Side-chain swaps in a minibinder against ribosomal protein bS16

The target was bS16, a protein of the small subunit of the bacterial ribosome. Its binding site combined a hydrophobic patch, formed where strands, loops and a helix met, with a neighboring stretch rich in lysine and arginine.

Target sequence: MTVRIRLRKTGAKKRPMYRIVVADSRAPRDGNKIDVLGFFNPIVNPPEIKLDTIKFDEWVKKGAQPTPTVKALLKQVKKSEKEATEQ

Starting binder, 93 residues: GKKLYYVIQIIADEKEKDRIRKILKKELKRYGFDLSKVDFNPRIKKFGDVSIFNYRLSDSVSEKEYDIISDILDDIEDKYDLPAGLVELNENQ

Folding the sequences together gives this model.
Amino acid sequence: MTVRIRLRKTGAKKRPMYRIVVADSRAPRDGNKIDVLGFFNPIVNPPEIKLDTIKFDEWVKKGAQPTPTVKALLKQVKKSEKEATEQ
Amino acid sequence: GKKLYYVIQIIADEKEKDRIRKILKKELKRYGFDLSKVDFNPRIKKFGDVSIFNYRLSDSVSEKEYDIISDILDDIEDKYDLPAGLVELNENQ
């Protein structure tokens, strides 16, 4: 069983947001999700992201495989957290 | 005032630009959608290593065609693992 961390589209029609979810790679896109780690809103300026990086890291340690897009978003979240603490 | 327009929005690494355009054209054509109704020169908004690609839709696109586009984008998301959605924007977005 391969568990993935991916974006799953949600929100109002023509105003999609994305949840960052943990799901079985064999499950259909609309199938059961195992966990929700955050969200990404690409429509606003600047884009809005919230990600529970502690839960994220725990899932990765258990073998969850993030998509390339999720990896890039995590990198952005960690950069923003570092900048906030260095002020 | 308010001027609303619609885009096909795809979220990916900027390096994927040429691949995304090929996928989008291929899948829209497969479903019989009129490619002339899409501007394939996207507006690109960067957010770190992620880019948000906005392909503008012609004002001639109907509500039935929006539903078709939404279905095509869901298939693209499933088939290529590319987050893709139909988005309503105003002229300041």

All structures and binding effects described here were computed, and none was measured.

In the starting model, binder residues Ile11, Phe47, Val50 and Ile52 covered the hydrophobic patch, which included target Tyr18, Phe40, Pro42 and Leu73. Acidic side chains on the binder's second helix faced target Lys9, Lys13, Lys14 and Arg29, while its fourth strand ran beside the target loop from Lys14 to Pro16. Every swap was made in the binder, and each variant was built on and compared with the working design, meaning the best one up to that point.

1. Tyr66Leu had no expected effect on affinity. On the binder's second helix, Tyr66 had rested against target Lys14, which the shorter leucine only grazed. Binder Tyr6, Glu63 and Leu86 also engaged that lysine, which may have made the aromatic ring dispensable. The swap was not kept.

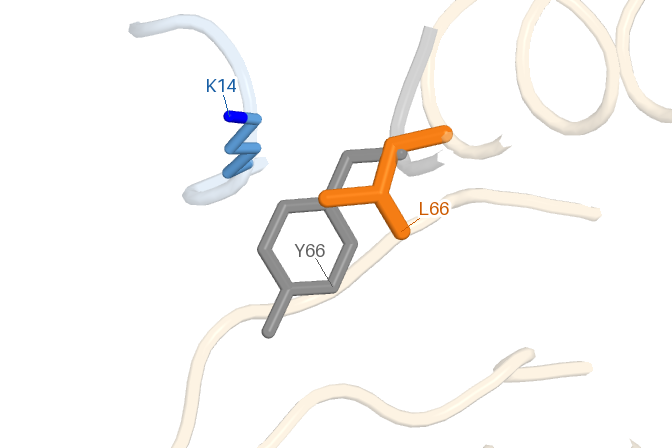
Tyr66Leu beside target Lys14, with the old side chain in gray, the new one in orange and the target in blue. These views use one predicted model apiece and draw its polar contacts as dashes; the discussion ignores those that don't recur across predictions.

2. With Asp67Ser in place, predicted binding was about the same as for the working design. Serine gave up the salt bridge from the second helix to target Lys13, and binder Tyr66 also lost its contact with target Lys14. Salt bridges exposed to water often contribute little, which could explain the tolerance. Asp67 stayed.

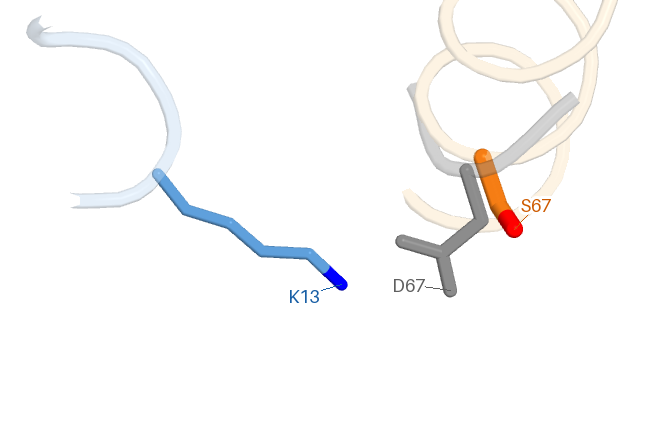
Asp67Ser, shown with target Lys13.

3. Glu77Asp seemed to help binding in the model. Near the end of the second helix, glutamate had paired with target Lys9, whereas aspartate paired with target Arg6. The charge was unchanged and the side chain one carbon shorter, so the gain plausibly came from a better-placed pairing, with binder Asp74 still serving Lys9. This variant became the working design.

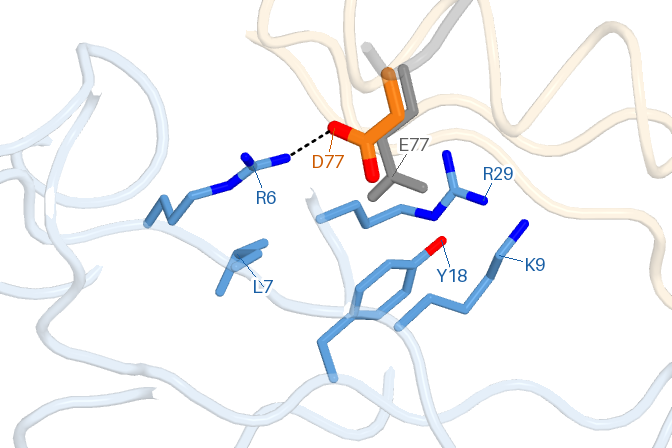
Glu77Asp among target Arg6, Leu7, Lys9, Tyr18 and Arg29.

4. The computed effect of Ala12His on affinity was neutral. Alanine at this first-strand position had made only marginal contact with target Thr69, and histidine did no more. The larger, polar ring apparently found no useful partner, and Ala12 was retained.

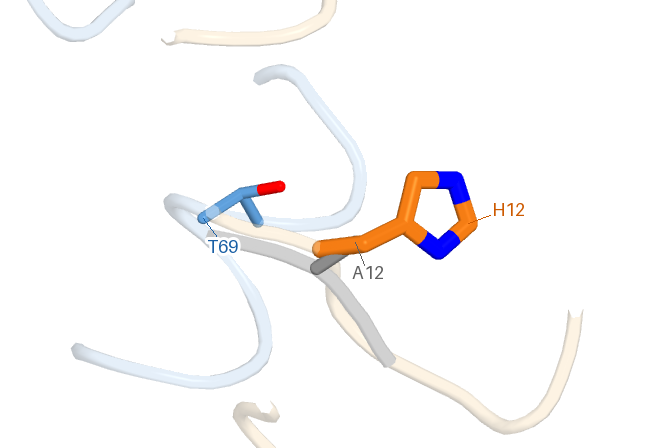
Ala12His near target Thr69.

5. With Ile11Leu/Val50Leu/Val87Ala in place, modelled binding was stronger than for the working design. On the first strand, Leu11 kept target Tyr18 and Phe40 but let go of Pro42. On the third, Val50 had touched target Ala72 and Leu73, while Leu50 reached Phe40, Thr69 and Leu73. On the fourth, Ala87 kept target Pro16 and lost Ile43. Elsewhere, binder Asn92 and Gln93 gained hydrogen bonds to target Asn45 and the Ile43 backbone, respectively, and binder Ile52 lost contact with target Pro47. The longer Leu50 may have filled the hydrophobic patch better, but no swap was tested alone. All three were carried forward.

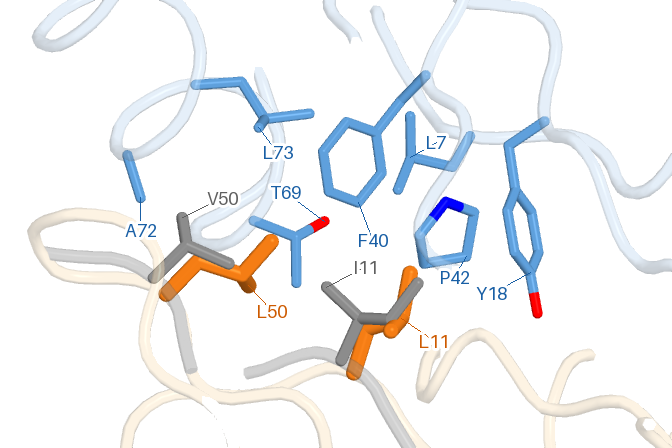
Ile11Leu/Val50Leu with target residues including Tyr18, Phe40, Thr69 and Leu73.

6. Asp78Glu appeared binding-neutral in the prediction. At the end of the second helix, aspartate had both lain against target Arg29 and formed a salt bridge with it. Glutamate kept only the packing, while binder Lys45 gained contact with target Pro47. That particular charge pair therefore seemed to matter little, and the working design was unchanged.

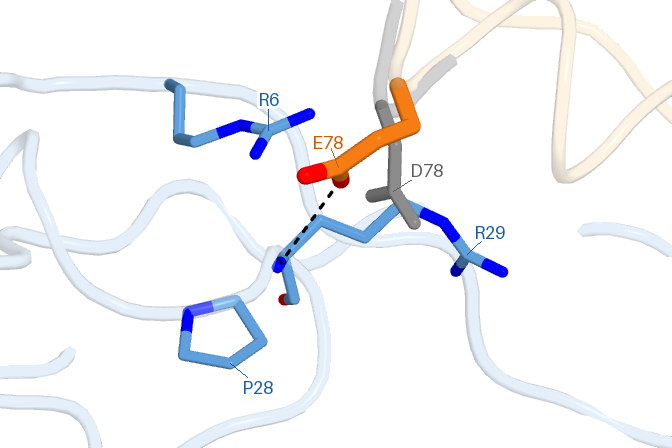
Asp78Glu with target Arg6, Pro28 and Arg29.

7. The predicted effect of Asp81Gln/Ala87Glu/Glu88Asp on affinity was strongly detrimental. In the loop after the second helix, neutral Gln81 lost the salt bridge to target Arg4. Glu87 still lay against target Pro16, and Asp88 preserved both the backbone hydrogen bond with target Lys14 and the salt bridge with Arg15. Binder Asn92 and Gln93 lost their hydrogen bonds to the target. Removing a charge beside an arginine, or adding one beside a nonpolar proline, could have been costly, but the effects were not separated. The variant was dropped.

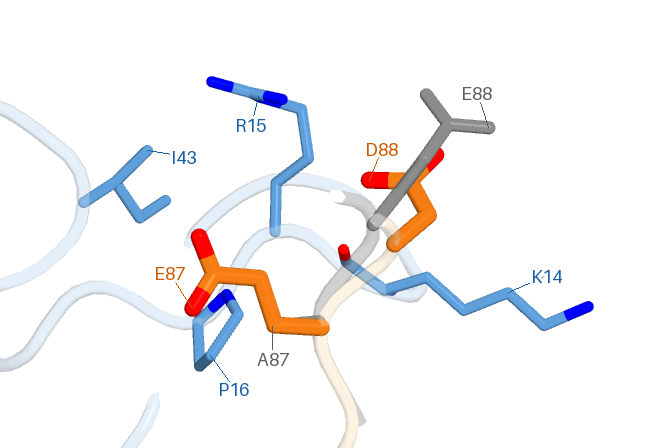
Ala87Glu/Glu88Asp beside target Lys14, Arg15, Pro16 and Ile43.

8. With Ser70Asp in place, computed binding roughly matched that of the working design. Like serine, aspartate on the second helix only brushed target Lys9, forming no salt bridge despite its charge. Binder Lys45 gained contact with target Pro47, binder Asp74 lost its pairing with target Arg29, and the hydrogen bonds from binder Asn92 and Gln93 disappeared. Those bonds at the binder's tail thus looked nonessential. Ser70 stayed.

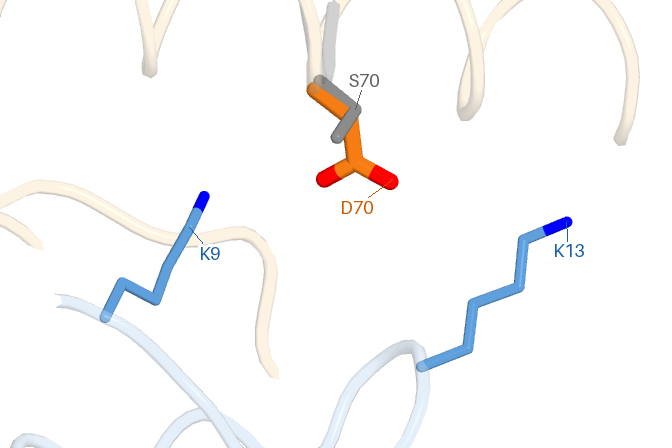
Ser70Asp near target Lys9 and Lys13.

9. Ala84Leu seemed to hurt modelled binding badly. At the start of the fourth strand, Ala84 had made a backbone hydrogen bond to target Lys9, whereas leucine only skimmed Lys9 and Tyr18. Binder Asp78 and Leu86 lost their packing against target Arg29 and Lys14, respectively, although binder Asp81 gained a salt bridge to target Arg6. The bulky side chain probably kept the strand from seating closely. It was not kept.

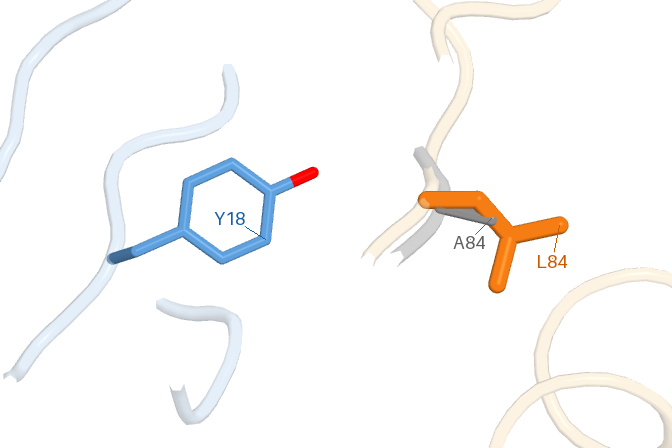
Ala84Leu beside target Tyr18.

10. Leu11Met/Gly48Gln/Asp78Pro was expected to be highly detrimental to affinity. Met11 added target Pro42 to the existing Tyr18 and Phe40 contacts. In a binder loop, Gln48 packed against and hydrogen-bonded to target Gln76, which glycine had scarcely reached. Pro78 lost both the packing and the salt bridge with target Arg29. Proline lacks the backbone hydrogen that a helix uses for bonding and may have distorted the second helix, though the other swaps could not be cleared. Despite its added contacts, the variant was set aside.

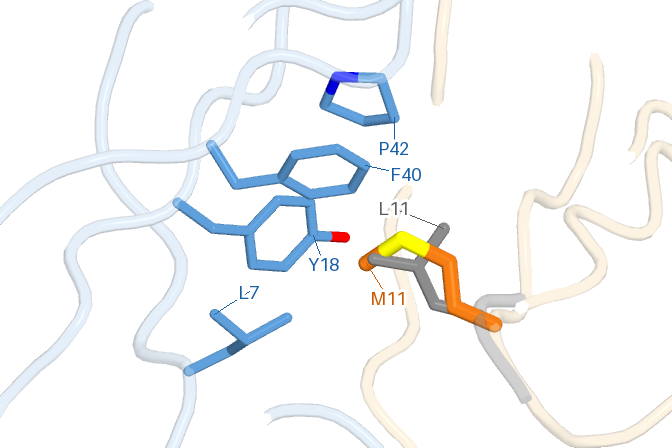
Leu11Met among target Leu7, Tyr18, Phe40 and Pro42.

11. With Asp74Ser in place, predicted binding stayed level with the working design. Aspartate on the second helix had formed salt bridges to target Lys9 and Arg29, while serine made no lasting contact. The backbone hydrogen bond from binder Ala84 to target Lys9 also went. The contacts did not explain why so much could be lost without cost, but the result suggested that Ala84Leu had suffered from more than the loss of that bond. Asp74 was retained.

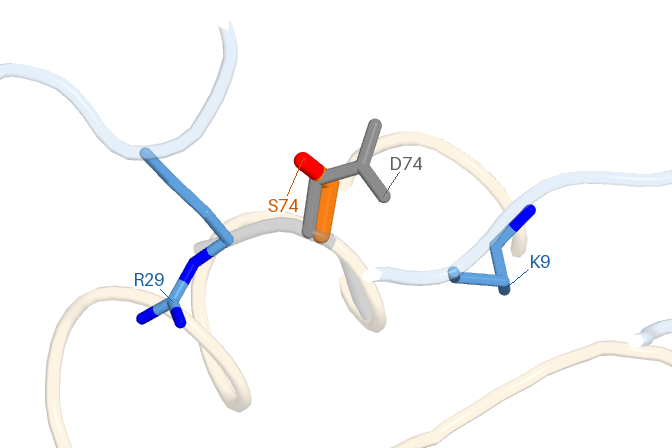
Asp74Ser with target Lys9 and Arg29.

12. Leu50Asn appeared to weaken computed binding greatly. Leucine had lain against target Phe40, Thr69 and Leu73. Asparagine kept only Thr69, adding a hydrogen bond to its backbone. Binder Lys45 and Asn92 also lost their hydrogen bonds to target Pro42 and Asn45, respectively. Since the two side chains are similar in size, polarity was the likely problem: an amide is a poor cover for a hydrophobic patch. Leu50 stayed.

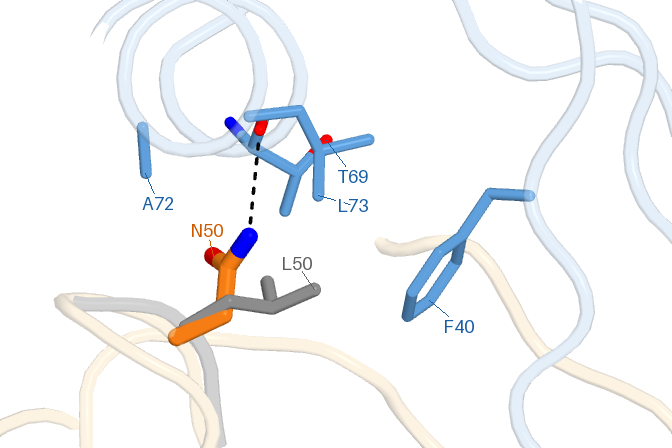
Leu50Asn facing target Phe40, Thr69, Ala72 and Leu73.

13. Tyr66Leu, now made in the updated working design, had no predicted effect on affinity. As in variant 1, tyrosine's packing against target Lys14 dwindled to a glancing contact. The agreement between the two backgrounds suggested that the ring contributed little. The swap was not carried forward.

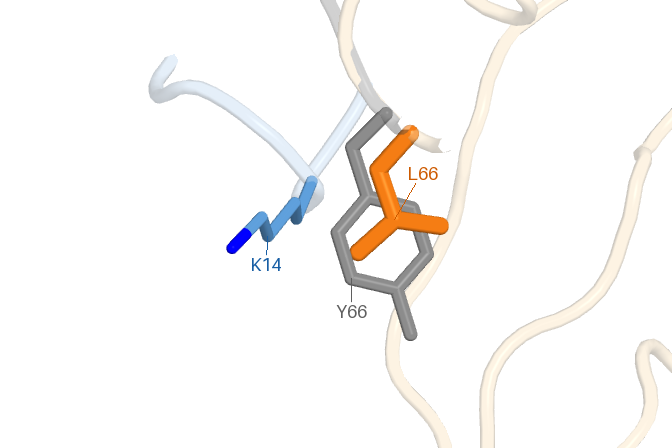
Tyr66Leu next to target Lys14.

14. With Leu11Phe in place, modelled binding was weaker than for the working design. Phe11 kept target Tyr18 and Phe40, added Pro42 and made a backbone hydrogen bond to Thr69, while binder Leu50 gained target Ala72. However, binder Lys45 and Ile52 lost their hold on target Pro42, and binder Pro83 came away from target Tyr18. The large ring may have won its contacts by displacing its neighbors. Leu11 was retained.

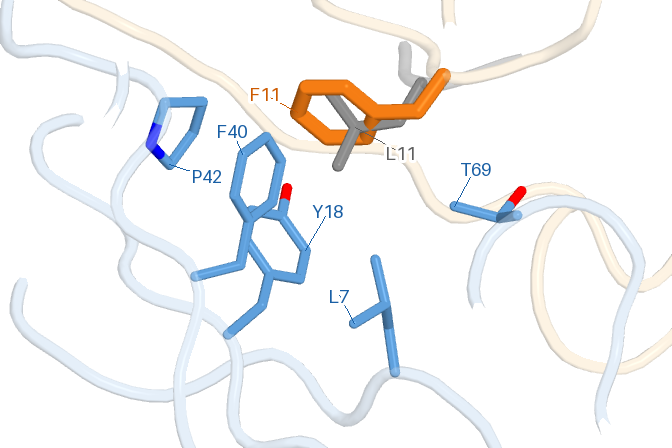
Leu11Phe among target Leu7, Tyr18, Phe40, Pro42 and Thr69.

15. Gly85Ala looked binding-neutral in the model. Glycine on the fourth strand had hardly touched target Lys9 and Tyr18, whereas alanine settled against Lys9 and Pro16. Binder Asn92 lost its hydrogen bond to target Asn45. There seemed to be room for a methyl group but no net benefit, so Gly85 stayed.

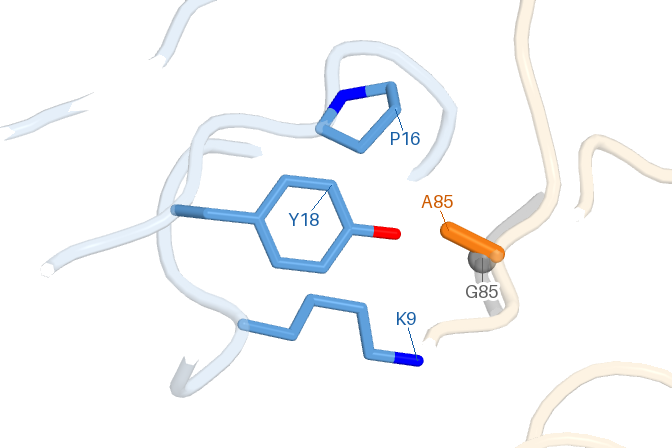
Gly85Ala with target Lys9, Pro16 and Tyr18.

16. The computed effect of Lys45Gly/Ser70Trp/Asp74Gln on affinity was severely detrimental. On the second strand, Lys45 had hydrogen-bonded to target Asn45 and to the backbone of Pro42 and Val44, and glycine lost all of this. Trp70 lay against target Lys9 and Lys13, while Gln74 touched target Arg29 without the former salt bridges. Binder Asp75 picked up a pairing with that arginine, but binder Leu86 and Asn92 lost their target contacts. Other swaps at positions 70 and 74 were tolerated, making the loss of Lys45 a plausible cause, although tryptophan's bulk could also have contributed. The variant was dropped.

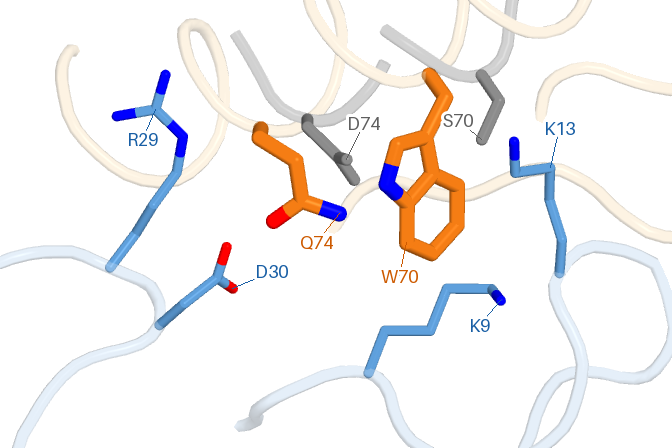
Ser70Trp/Asp74Gln with target Lys9, Lys13, Arg29 and Asp30.

17. With Ser70Asn in place, expected binding was much the same as for the working design. Serine had grazed target Lys9, and asparagine grazed both Lys9 and Lys13 without engaging either. Small polar side chains appeared interchangeable here, and the working design was unchanged.

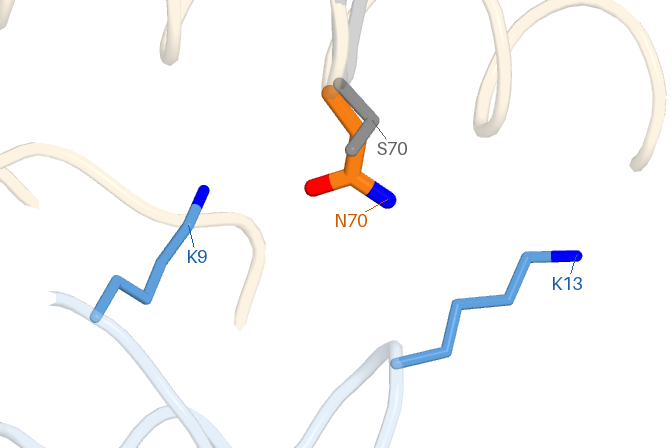
Ser70Asn near target Lys9 and Lys13.

18. Asp13Leu seemed to improve predicted binding. In the loop after the first strand, aspartate had made no persistent target contact, whereas leucine rested on target Pro68. Binder Asp81 also gained a salt bridge to target Arg6. Replacing an unpaired charge with a nonpolar side chain probably extended the hydrophobic interface onto the proline ring. The swap was kept.

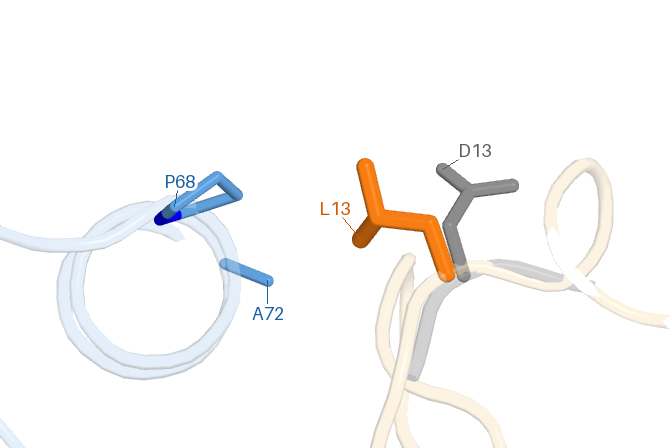
Asp13Leu beside target Pro68 and Ala72.

The best design overall was variant 18, which carried Ile11Leu/Asp13Leu/Val50Leu/Glu77Asp/Val87Ala. It was predicted to bind far better than the starting binder, and its interface was modelled with confidence.

Final sequence: GKKLYYVIQILALEKEKDRIRKILKKELKRYGFDLSKVDFNPRIKKFGDLSIFNYRLSDSVSEKEYDIISDILDDIDDKYDLPAGLAELNENQ

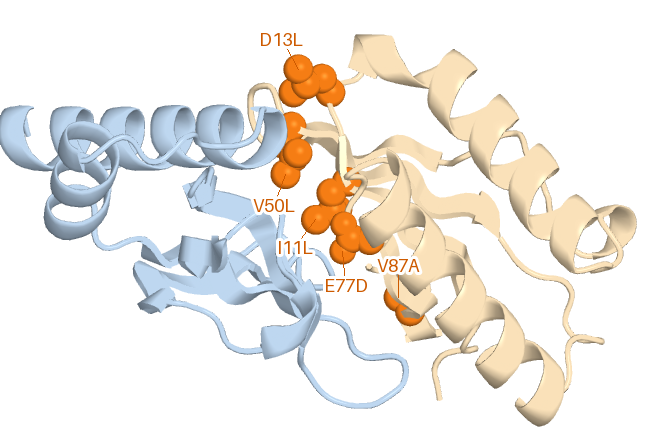
The whole final complex, with the target in pale blue, the binder in pale orange and the side chains that differ from the start as orange spheres.

The predictions favored well-fitted nonpolar side chains over the target's hydrophobic surface: binder Leu50 against target Phe40 and Leu73, Leu11 against Tyr18 and Phe40, and Leu13 against Pro68. Binder Phe47 also lay across this patch but was never varied. On the binder's fourth strand, the best design had small residues, with alanine preferred to leucine at 84, glycine or alanine acceptable at 85, and alanine at 87 as part of a combined swap.

Toward the target's basic stretch, the predictions favored aspartate at binder position 77, paired with target Arg6. They also supported keeping binder Asp81 beside target Arg4 and binder Lys45 against the target's loop backbone, though only through combined swaps. Binder positions 66, 67, 70, 74 and 78 tolerated the single swaps tried. The changes to avoid were a polar side chain at 50, bulk at 84, an aromatic ring at 11 and, less certainly, proline at 78 or a negative charge at 87.